The target is a PIN domain nuclease from Spirochaetota.

Target sequence: MNLILDTHIILWWMDDSDLLPKRYHRAISDINNICFVSAASIWEISIKSSIGKLDIPDNYMEVLFDQNFKELPISWQHTDRVRSLPMYHKDPFDRLLIVQAIVENLTLLSVDKIISEYNVDILAV

Starting nanobody, numbered sequentially along the chain: QVQLQESGGGLVQAGGSLRLSCAASGNITSNDAMGWYRQAPGKEREFVAGIFQEYTVYADSVKGRFTISRDNAKNTVYLQMNSLKPEDTAVYYCAAQLSGTFRRYWGQGTQVTVSS

A model of the two together, with the target as the first chain:
């Protein structure tokens, strides 16, 4: 499977959090899966860190690289397509992740119930 | 800085119920993860239940018997414990993890004792 992780799943994975669903831990650990991390998630992390809302290790990007997570850049196709996404979810970072999952045919890992209202492939918890 | 205060522990007979509360001070929202851990004498602290937004997760040993919930207006997390067993006897700790931090905040704990 080709997976995209929402921002909270990335953080729970890095923290080895008990909150990470067991099925998600197995999917991310499976060497046959490709895990993407969106530039949108890195941007959200950077904003929250800069305003004191998130305390993240300075080397977290290196850790993601060493664990073979793949960068997913933001394209004009992604950002333009957001304008036609139904307004169920209002968070601009999550809306962009949903569009990227649809456009790039990725399976989204998220525990956010609002995302299930979209026609997006979500790995069941 | 976050401070957590548990309450609602006590002695209860097997099959009974208790409701634990965890009052948090500081700016905690549904975007911050909170949960319950427990430690029985001579054992390591173990995960019981967690909550993040509307997402909840439970240890297998408590699934179907315990319910975690949150009142964001009161900044309080609850653990409803039903069908209690002697094996549930432990000190129960509230925990919080602010979104994206690797640091957990712990309460002082509240004793739950289940007699047969």

All the structures and outcomes here come from computer predictions of the binding interface, not from measurements.

The first candidate changes Arg104 to Thr in the binder's CDR3 loop, where the arginine forms a salt bridge with the target's Asp18. The prediction reads it as probably a better binder than the starting design. Thr104 has no lasting contact with the target, and the binder's Thr101 also stops resting against target Asp55, so the contacts don't explain the gain. This candidate becomes the template, the best design so far and the one that new substitutions are built on and compared with.

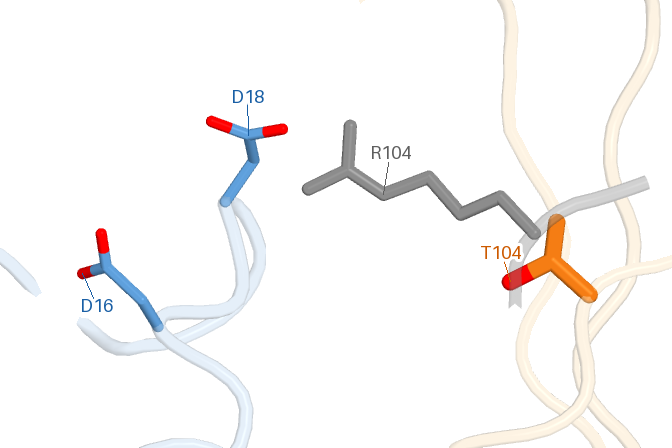
Arg104 to Thr beside target Asp16 and Asp18, with the old side chain in gray, the new one in orange and the target's residues in blue. Only one of the repeated predictions is pictured each time, with dashes for its possible hydrogen bonds; the text follows the consensus of the predictions, so the two can differ.

Next come Ser99 to Asp and Phe102 to His, both in CDR3. Ser99 only grazes the target's His8 and Lys48, while Phe102 lies against its Met14, Asp15, Ile56 and Pro57. Carrying both, the binder is predicted to bind better than the template. Asp99 forms a salt bridge with Lys48, and His102 trades nonpolar packing for hydrogen bonds to target Asp15 and the backbone of target Asp55. Placing an acid beside a lysine plausibly helps, but the credit can't be divided. Both substitutions join the template.

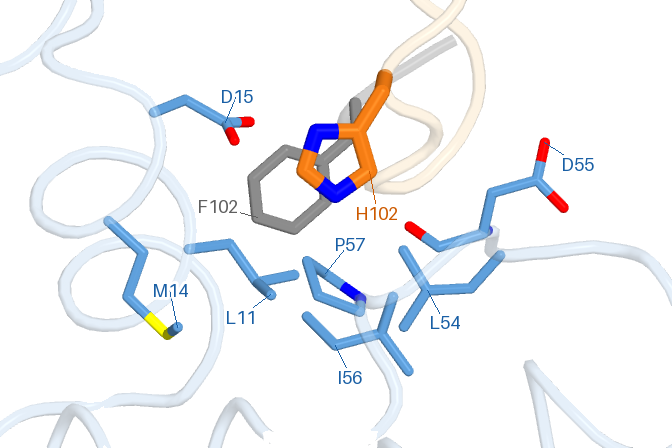
Phe102 to His among target Leu11, Met14, Asp15, Leu54, Asp55, Ile56 and Pro57.

Another candidate combines Phe52 to Tyr in CDR2 with Asp99 to Leu. The binder's Phe52 sits against target His8, Trp12 and Val111, and Asp99 holds the salt bridge to Lys48. In the model, the pair makes the nanobody bind the target worse. Tyr52 keeps the ring's contacts and adds a hydrogen bond to His8. Leu99 settles against target His8 and Leu11 but cannot pair with a lysine, and binder His102 loses its backbone hydrogen bond to the target. The missing salt bridge is a reasonable suspect, though the tyrosine could also be responsible. The template stays.

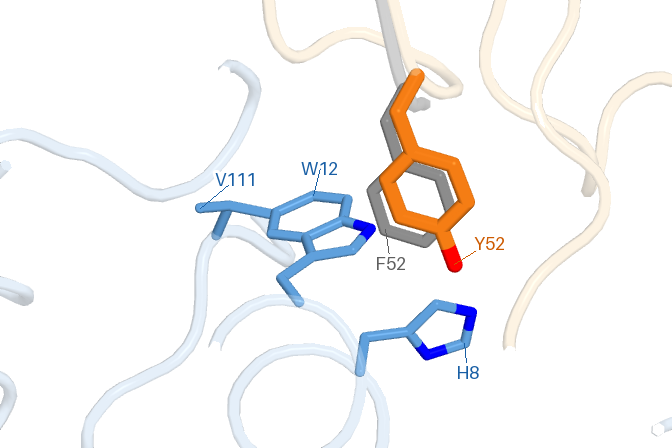
Phe52 to Tyr next to target His8, Trp12 and Val111.

Tyr55 to Arg, in CDR2, arrives with Arg103 to His, in CDR3. The binder's Tyr55 nestles against target Trp12, Pro21 and Val111 and hydrogen bonds to the backbone of Leu19, whereas Arg103 has no consistent partner. Predicted binding goes sharply downward. The model cannot place this binder reliably, so there are no new contacts to read. Putting a charge where a ring met a nonpolar patch seems the likelier cause, and neither substitution is kept.

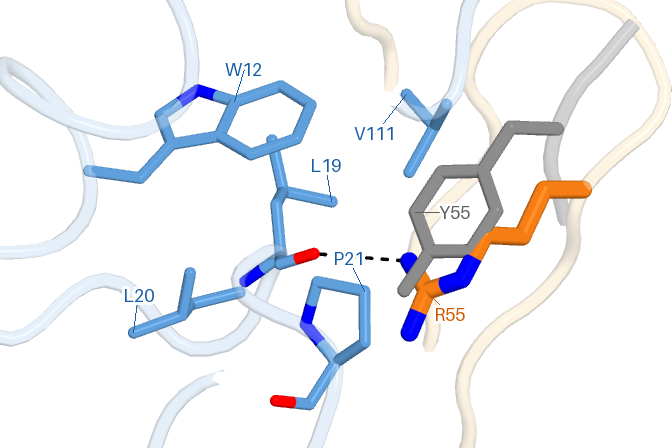
Tyr55 to Arg, shown with target Trp12, Leu19, Leu20, Pro21 and Val111.

The next candidate has Tyr55 to Trp and Thr101 to Pro. Tyr55 covers the Trp12 patch, and Thr101, in CDR3, just brushes target Lys53 and Leu54. The computed verdict is probably a neutral change. Trp55 keeps the tyrosine's packing and its hydrogen bond to Leu19, and also reaches target Val125. Pro101 leans on target Leu11 and Asp15. Nearby, binder Arg103 gains a salt bridge to target Asp55, while His102 loses its hydrogen bond to Asp15. Tryptophan may be tolerated because, like tyrosine, it is an aromatic that can donate a hydrogen bond. The template is unchanged.

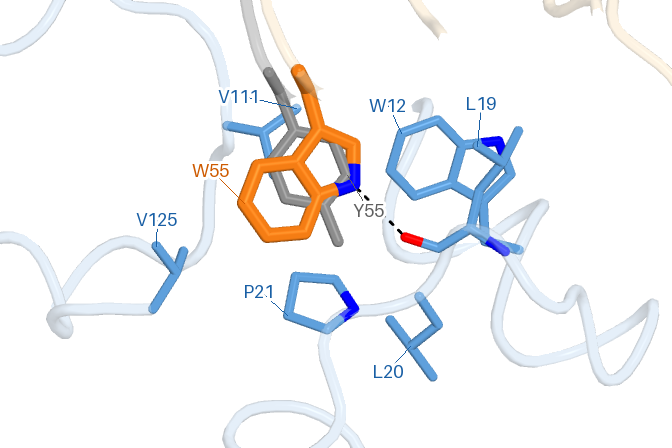
Tyr55 to Trp among target Trp12, Leu19, Leu20, Pro21, Val111 and Val125.

Thr101 to Asn is tried alone, replacing that light touch on target Lys53 and Leu54. With it, the binder is expected to bind much like the template. Asn101 only skims target Asp15, Leu54 and Asp55, which suggests that neither small polar side chain contributes much here. Threonine stays in the template.

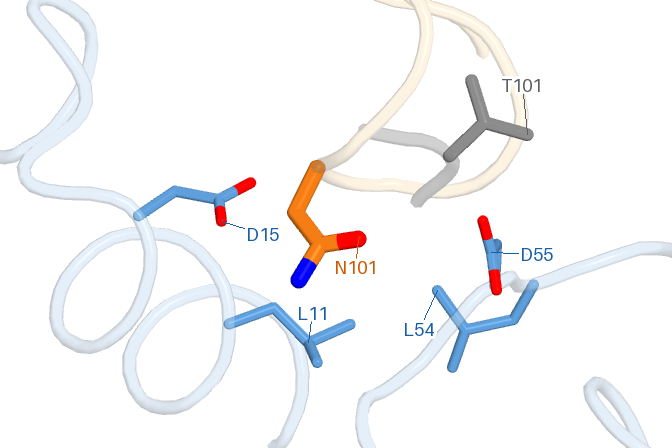
Thr101 to Asn near target Leu11, Asp15, Leu54 and Asp55, with the old binder laid onto the new pose.

Thr56 to Glu, Thr101 to Gly and His102 to Phe come together. The binder's Thr56, in CDR2, has no regular contact with the target, and Thr101 has only its glancing ones. His102 hydrogen bonds to target Asp15 and the backbone of target Asp55. These substitutions are predicted to make the nanobody bind better.

Glu56 still has no partner, and Gly101 hardly meets the target. The restored Phe102 lies against target Leu11, Met14, Asp15, Ile56 and Pro57, and its backbone hydrogen bonds to that of target Asp55. The binder's Gln97 gains a hydrogen bond to Asp15, and its Arg103 comes to rest on that same Asp55. A flexible glycine may help the ring settle into this mostly nonpolar pocket, although no substitution is isolated here. All three enter the template.

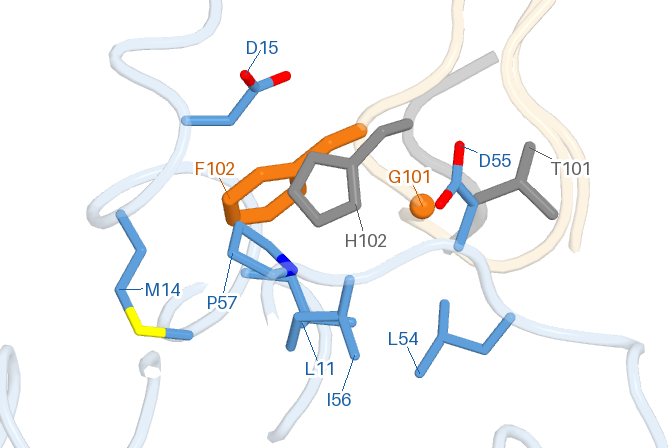
His102 to Phe and Thr101 to Gly beside target Leu11, Met14, Asp15, Leu54, Asp55, Ile56 and Pro57.

Now the substitutions are Phe52 to Ile, Tyr55 to Asp and Arg103 to Pro. The binder's two rings share target Trp12 and Val111, and Arg103 rests on target Asp55. The predicted direction for binding is steeply downward, and no trustworthy pose emerges. Removing both rings and putting an acid on a nonpolar surface could account for that, as could a proline constraining CDR3. None is carried forward.

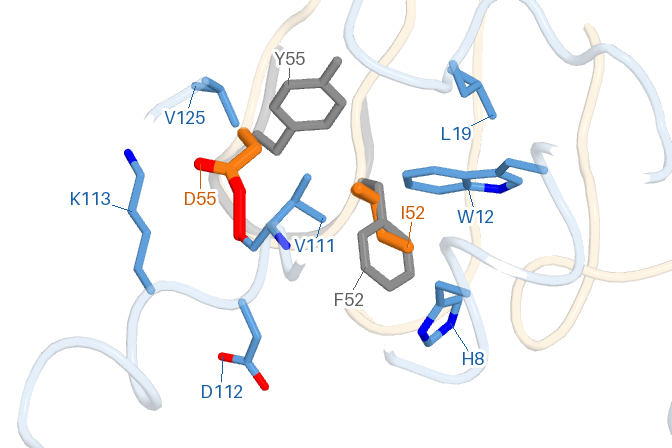
Tyr55 to Asp and Phe52 to Ile, shown with target His8, Trp12, Leu19, Val111, Asp112, Lys113 and Val125.

Tyr55 to Phe removes only the hydroxyl from the binder residue that touches target Trp12, Pro21 and Val111 and bonds to the Leu19 backbone. The model marks it as probably a worse binder. Phe55 contacts Pro21, Val111 and Val125, but loses both Trp12 and the hydrogen bond. A new salt bridge from binder Glu54 to target Lys113 doesn't make up the difference. The hydroxyl seems to help hold the ring in position, and the template keeps it.

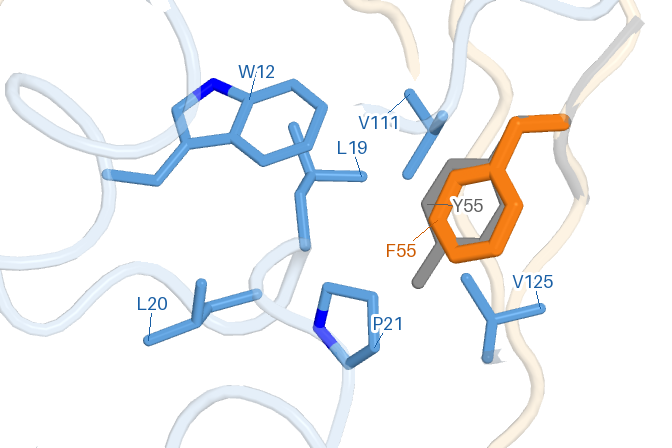
Tyr55 to Phe among target Trp12, Leu19, Leu20, Pro21, Val111 and Val125.

Tyr55 to Asn puts a short polar side chain in place of the ring that spans target Trp12, Pro21 and Val111. This candidate is predicted to bind far worse than the template. Asn55 retains only Val111, although binder Ala33 picks up a contact with target Leu19. Asparagine can donate a hydrogen bond, but it is probably too short to reach the Leu19 backbone or cover the patch. It is dropped.

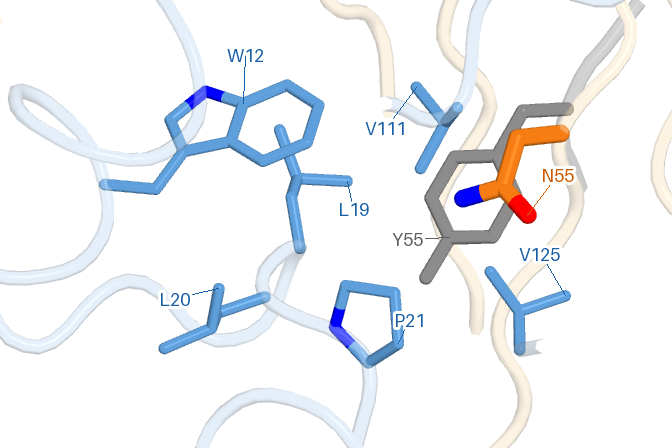
Tyr55 to Asn with target Trp12, Leu19, Leu20, Pro21, Val111 and Val125.

Tyr55 to Leu swaps the same ring, along with its bond to target Leu19, for a branched nonpolar side chain. The substitution makes modelled binding worse. Leu55 still touches target Trp12, Pro21 and Val111, and binder Ala33 again meets Leu19, but the hydrogen bond is gone. Nonpolar contact alone apparently does only part of the job, so Tyr55 remains.

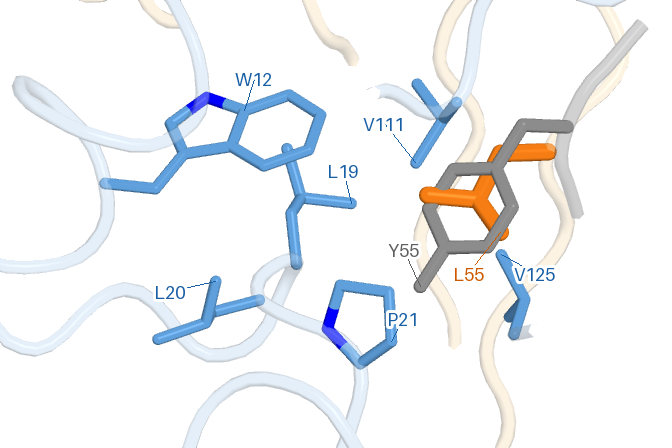
Tyr55 to Leu against target Trp12, Leu19, Leu20, Pro21, Val111 and Val125.

Back in CDR3, a candidate pairs Leu98 to Tyr with Phe102 to Tyr. Leu98 makes faint contact with target Lys53 and Leu54, and Phe102 fills the pocket running from Leu11 to Pro57. Expected binding moves downward. Tyr98 lies against Lys53, and binder Arg103 forms a salt bridge with target Asp55. Tyr102 gains a hydrogen bond to the Met14 backbone but gives up Leu11 and the backbone pairing with target Asp55. The extra hydroxyl may shift the ring in its pocket, though Tyr98 could share the blame. Neither is kept.

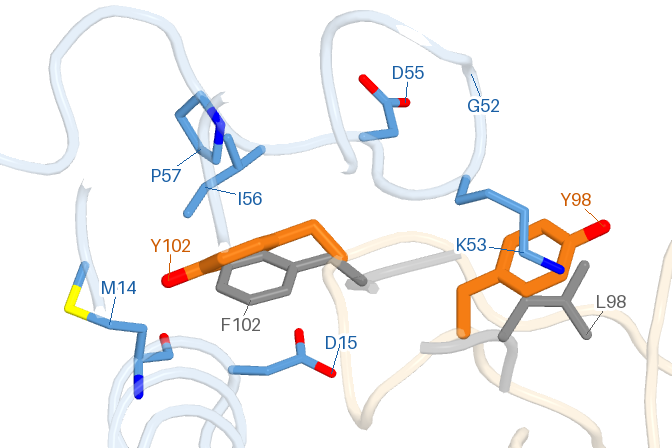
Phe102 to Tyr and Leu98 to Tyr near target Met14, Asp15, Gly52, Lys53, Asp55, Ile56 and Pro57.

Gln97 to Asp and Gly100 to Phe also fall in CDR3. Gln97 hydrogen bonds to target Asp15, while Gly100 sits lightly over target His8, Leu11, Trp12 and Leu54. By the prediction, this is probably a worse binder. Asp97 loses the hydrogen bond and only grazes target Leu19. Phe100 presses against His8, Leu11 and Lys48, while binder Asp99 loses its salt bridge to Lys48 and Phe102 loses touch with Met14. The new ring may crowd out its neighbors, and an acid near target Asp15 may be repelled. The template stands.

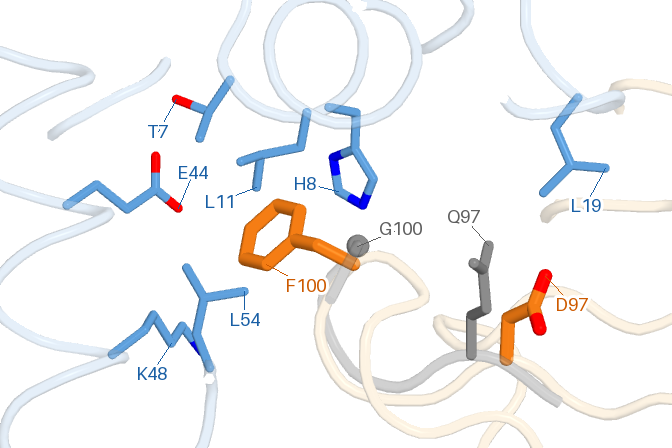
Gly100 to Phe and Gln97 to Asp with target Thr7, His8, Leu11, Leu19, Glu44, Lys48 and Leu54.

Glu54 to Asp, in CDR2, is combined with Gln97 to Gly. The binder's Glu54 leans on target Lys113, and Gln97 has its bond to Asp15. Carrying these, the binder is predicted to bind about as well as the template. Asp54 stays against Lys113 and adds a hydrogen bond involving the backbone. Gly97 makes no stable contact, and Phe102 loses its backbone pairing with target Asp55. Either those lost bonds matter little or Asp54 offsets them. The template is retained.

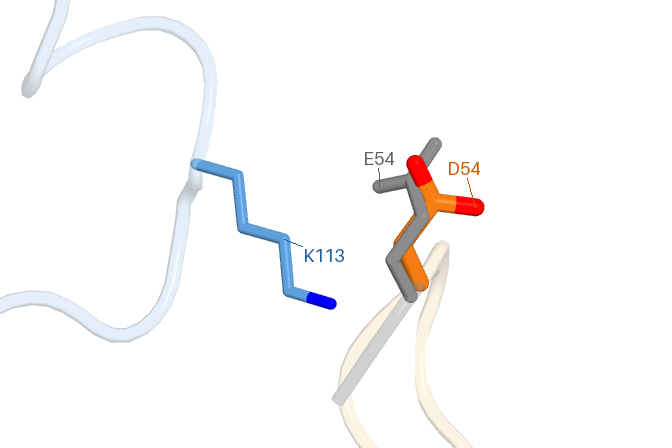
Glu54 to Asp beside target Lys113.

Tyr55 to Arg returns on its own, replacing the ring that meets target Trp12, Pro21 and Val111 and bonds to Leu19. In the model, it makes the nanobody bind far worse. Arg55 keeps a hydrogen bond to the Leu19 backbone and touches Pro21 and Val111, but it loses Trp12, and binder Glu54 comes away from Lys113. The hydrogen bond appears insufficient when it comes from a charged, flexible side chain. The substitution is not adopted.

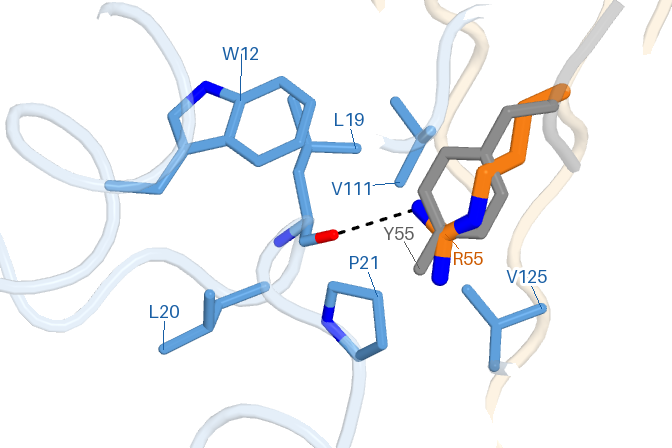
Tyr55 to Arg among target Trp12, Leu19, Leu20, Pro21, Val111 and Val125.

The best design overall is the template that emerged from the seventh candidate. It differs from the start by Thr56 to Glu, Ser99 to Asp, Thr101 to Gly and Arg104 to Thr. It is predicted to bind far better than the starting nanobody, and its interface is modelled with confidence.

Its sequence: QVQLQESGGGLVQAGGSLRLSCAASGNITSNDAMGWYRQAPGKEREFVAGIFQEYEVYADSVKGRFTISRDNAKNTVYLQMNSLKPEDTAVYYCAAQLDGGFRTYWGQGTQVTVSS

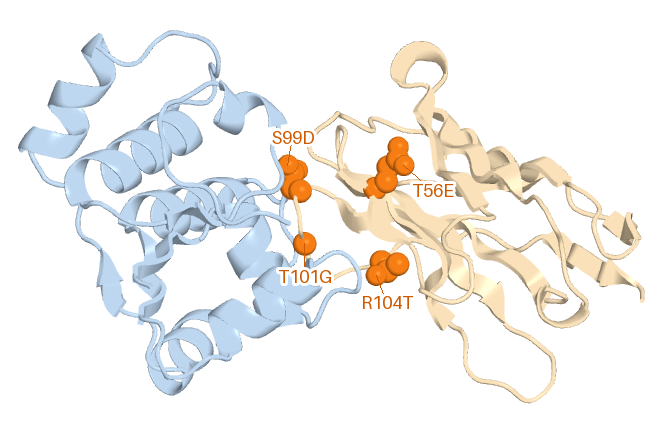
The whole final complex, with the target in pale blue, the binder in pale orange and the side chains that differ from the start as orange spheres.

For this target, the predictions most clearly favor an aromatic hydrogen bond donor at binder position 55, covering target Trp12, Pro21 and Val111 while reaching the Leu19 backbone. Tyrosine does this, and tryptophan looks tolerated. Purely nonpolar replacements weaken predicted binding, and short polar or charged ones are the main thing to avoid. Next to it, the binder's Phe52 supplies a ring for target His8, Trp12 and Val111.

In CDR3, the predictions favor Phe102 in the pocket of target Leu11, Met14, Ile56 and Pro57, and an acid at position 99, which in the best design pairs with target Lys48 and Lys53. They lean against bulk at position 100 and against tyrosines at 98 and 102, though all of this evidence comes from combined substitutions. Position 101 seems permissive, and position 104 is predicted to do better with threonine than with arginine, despite the lost salt bridge.

Around the edges, binder Tyr37 and Phe47 meet target Asp18, Val57 meets Leu19, and Asp60 pairs with Lys22, all untested by substitution. The core that the predictions favor is a set of well-seated aromatic rings on the target's nonpolar patches, with acids facing its lysines.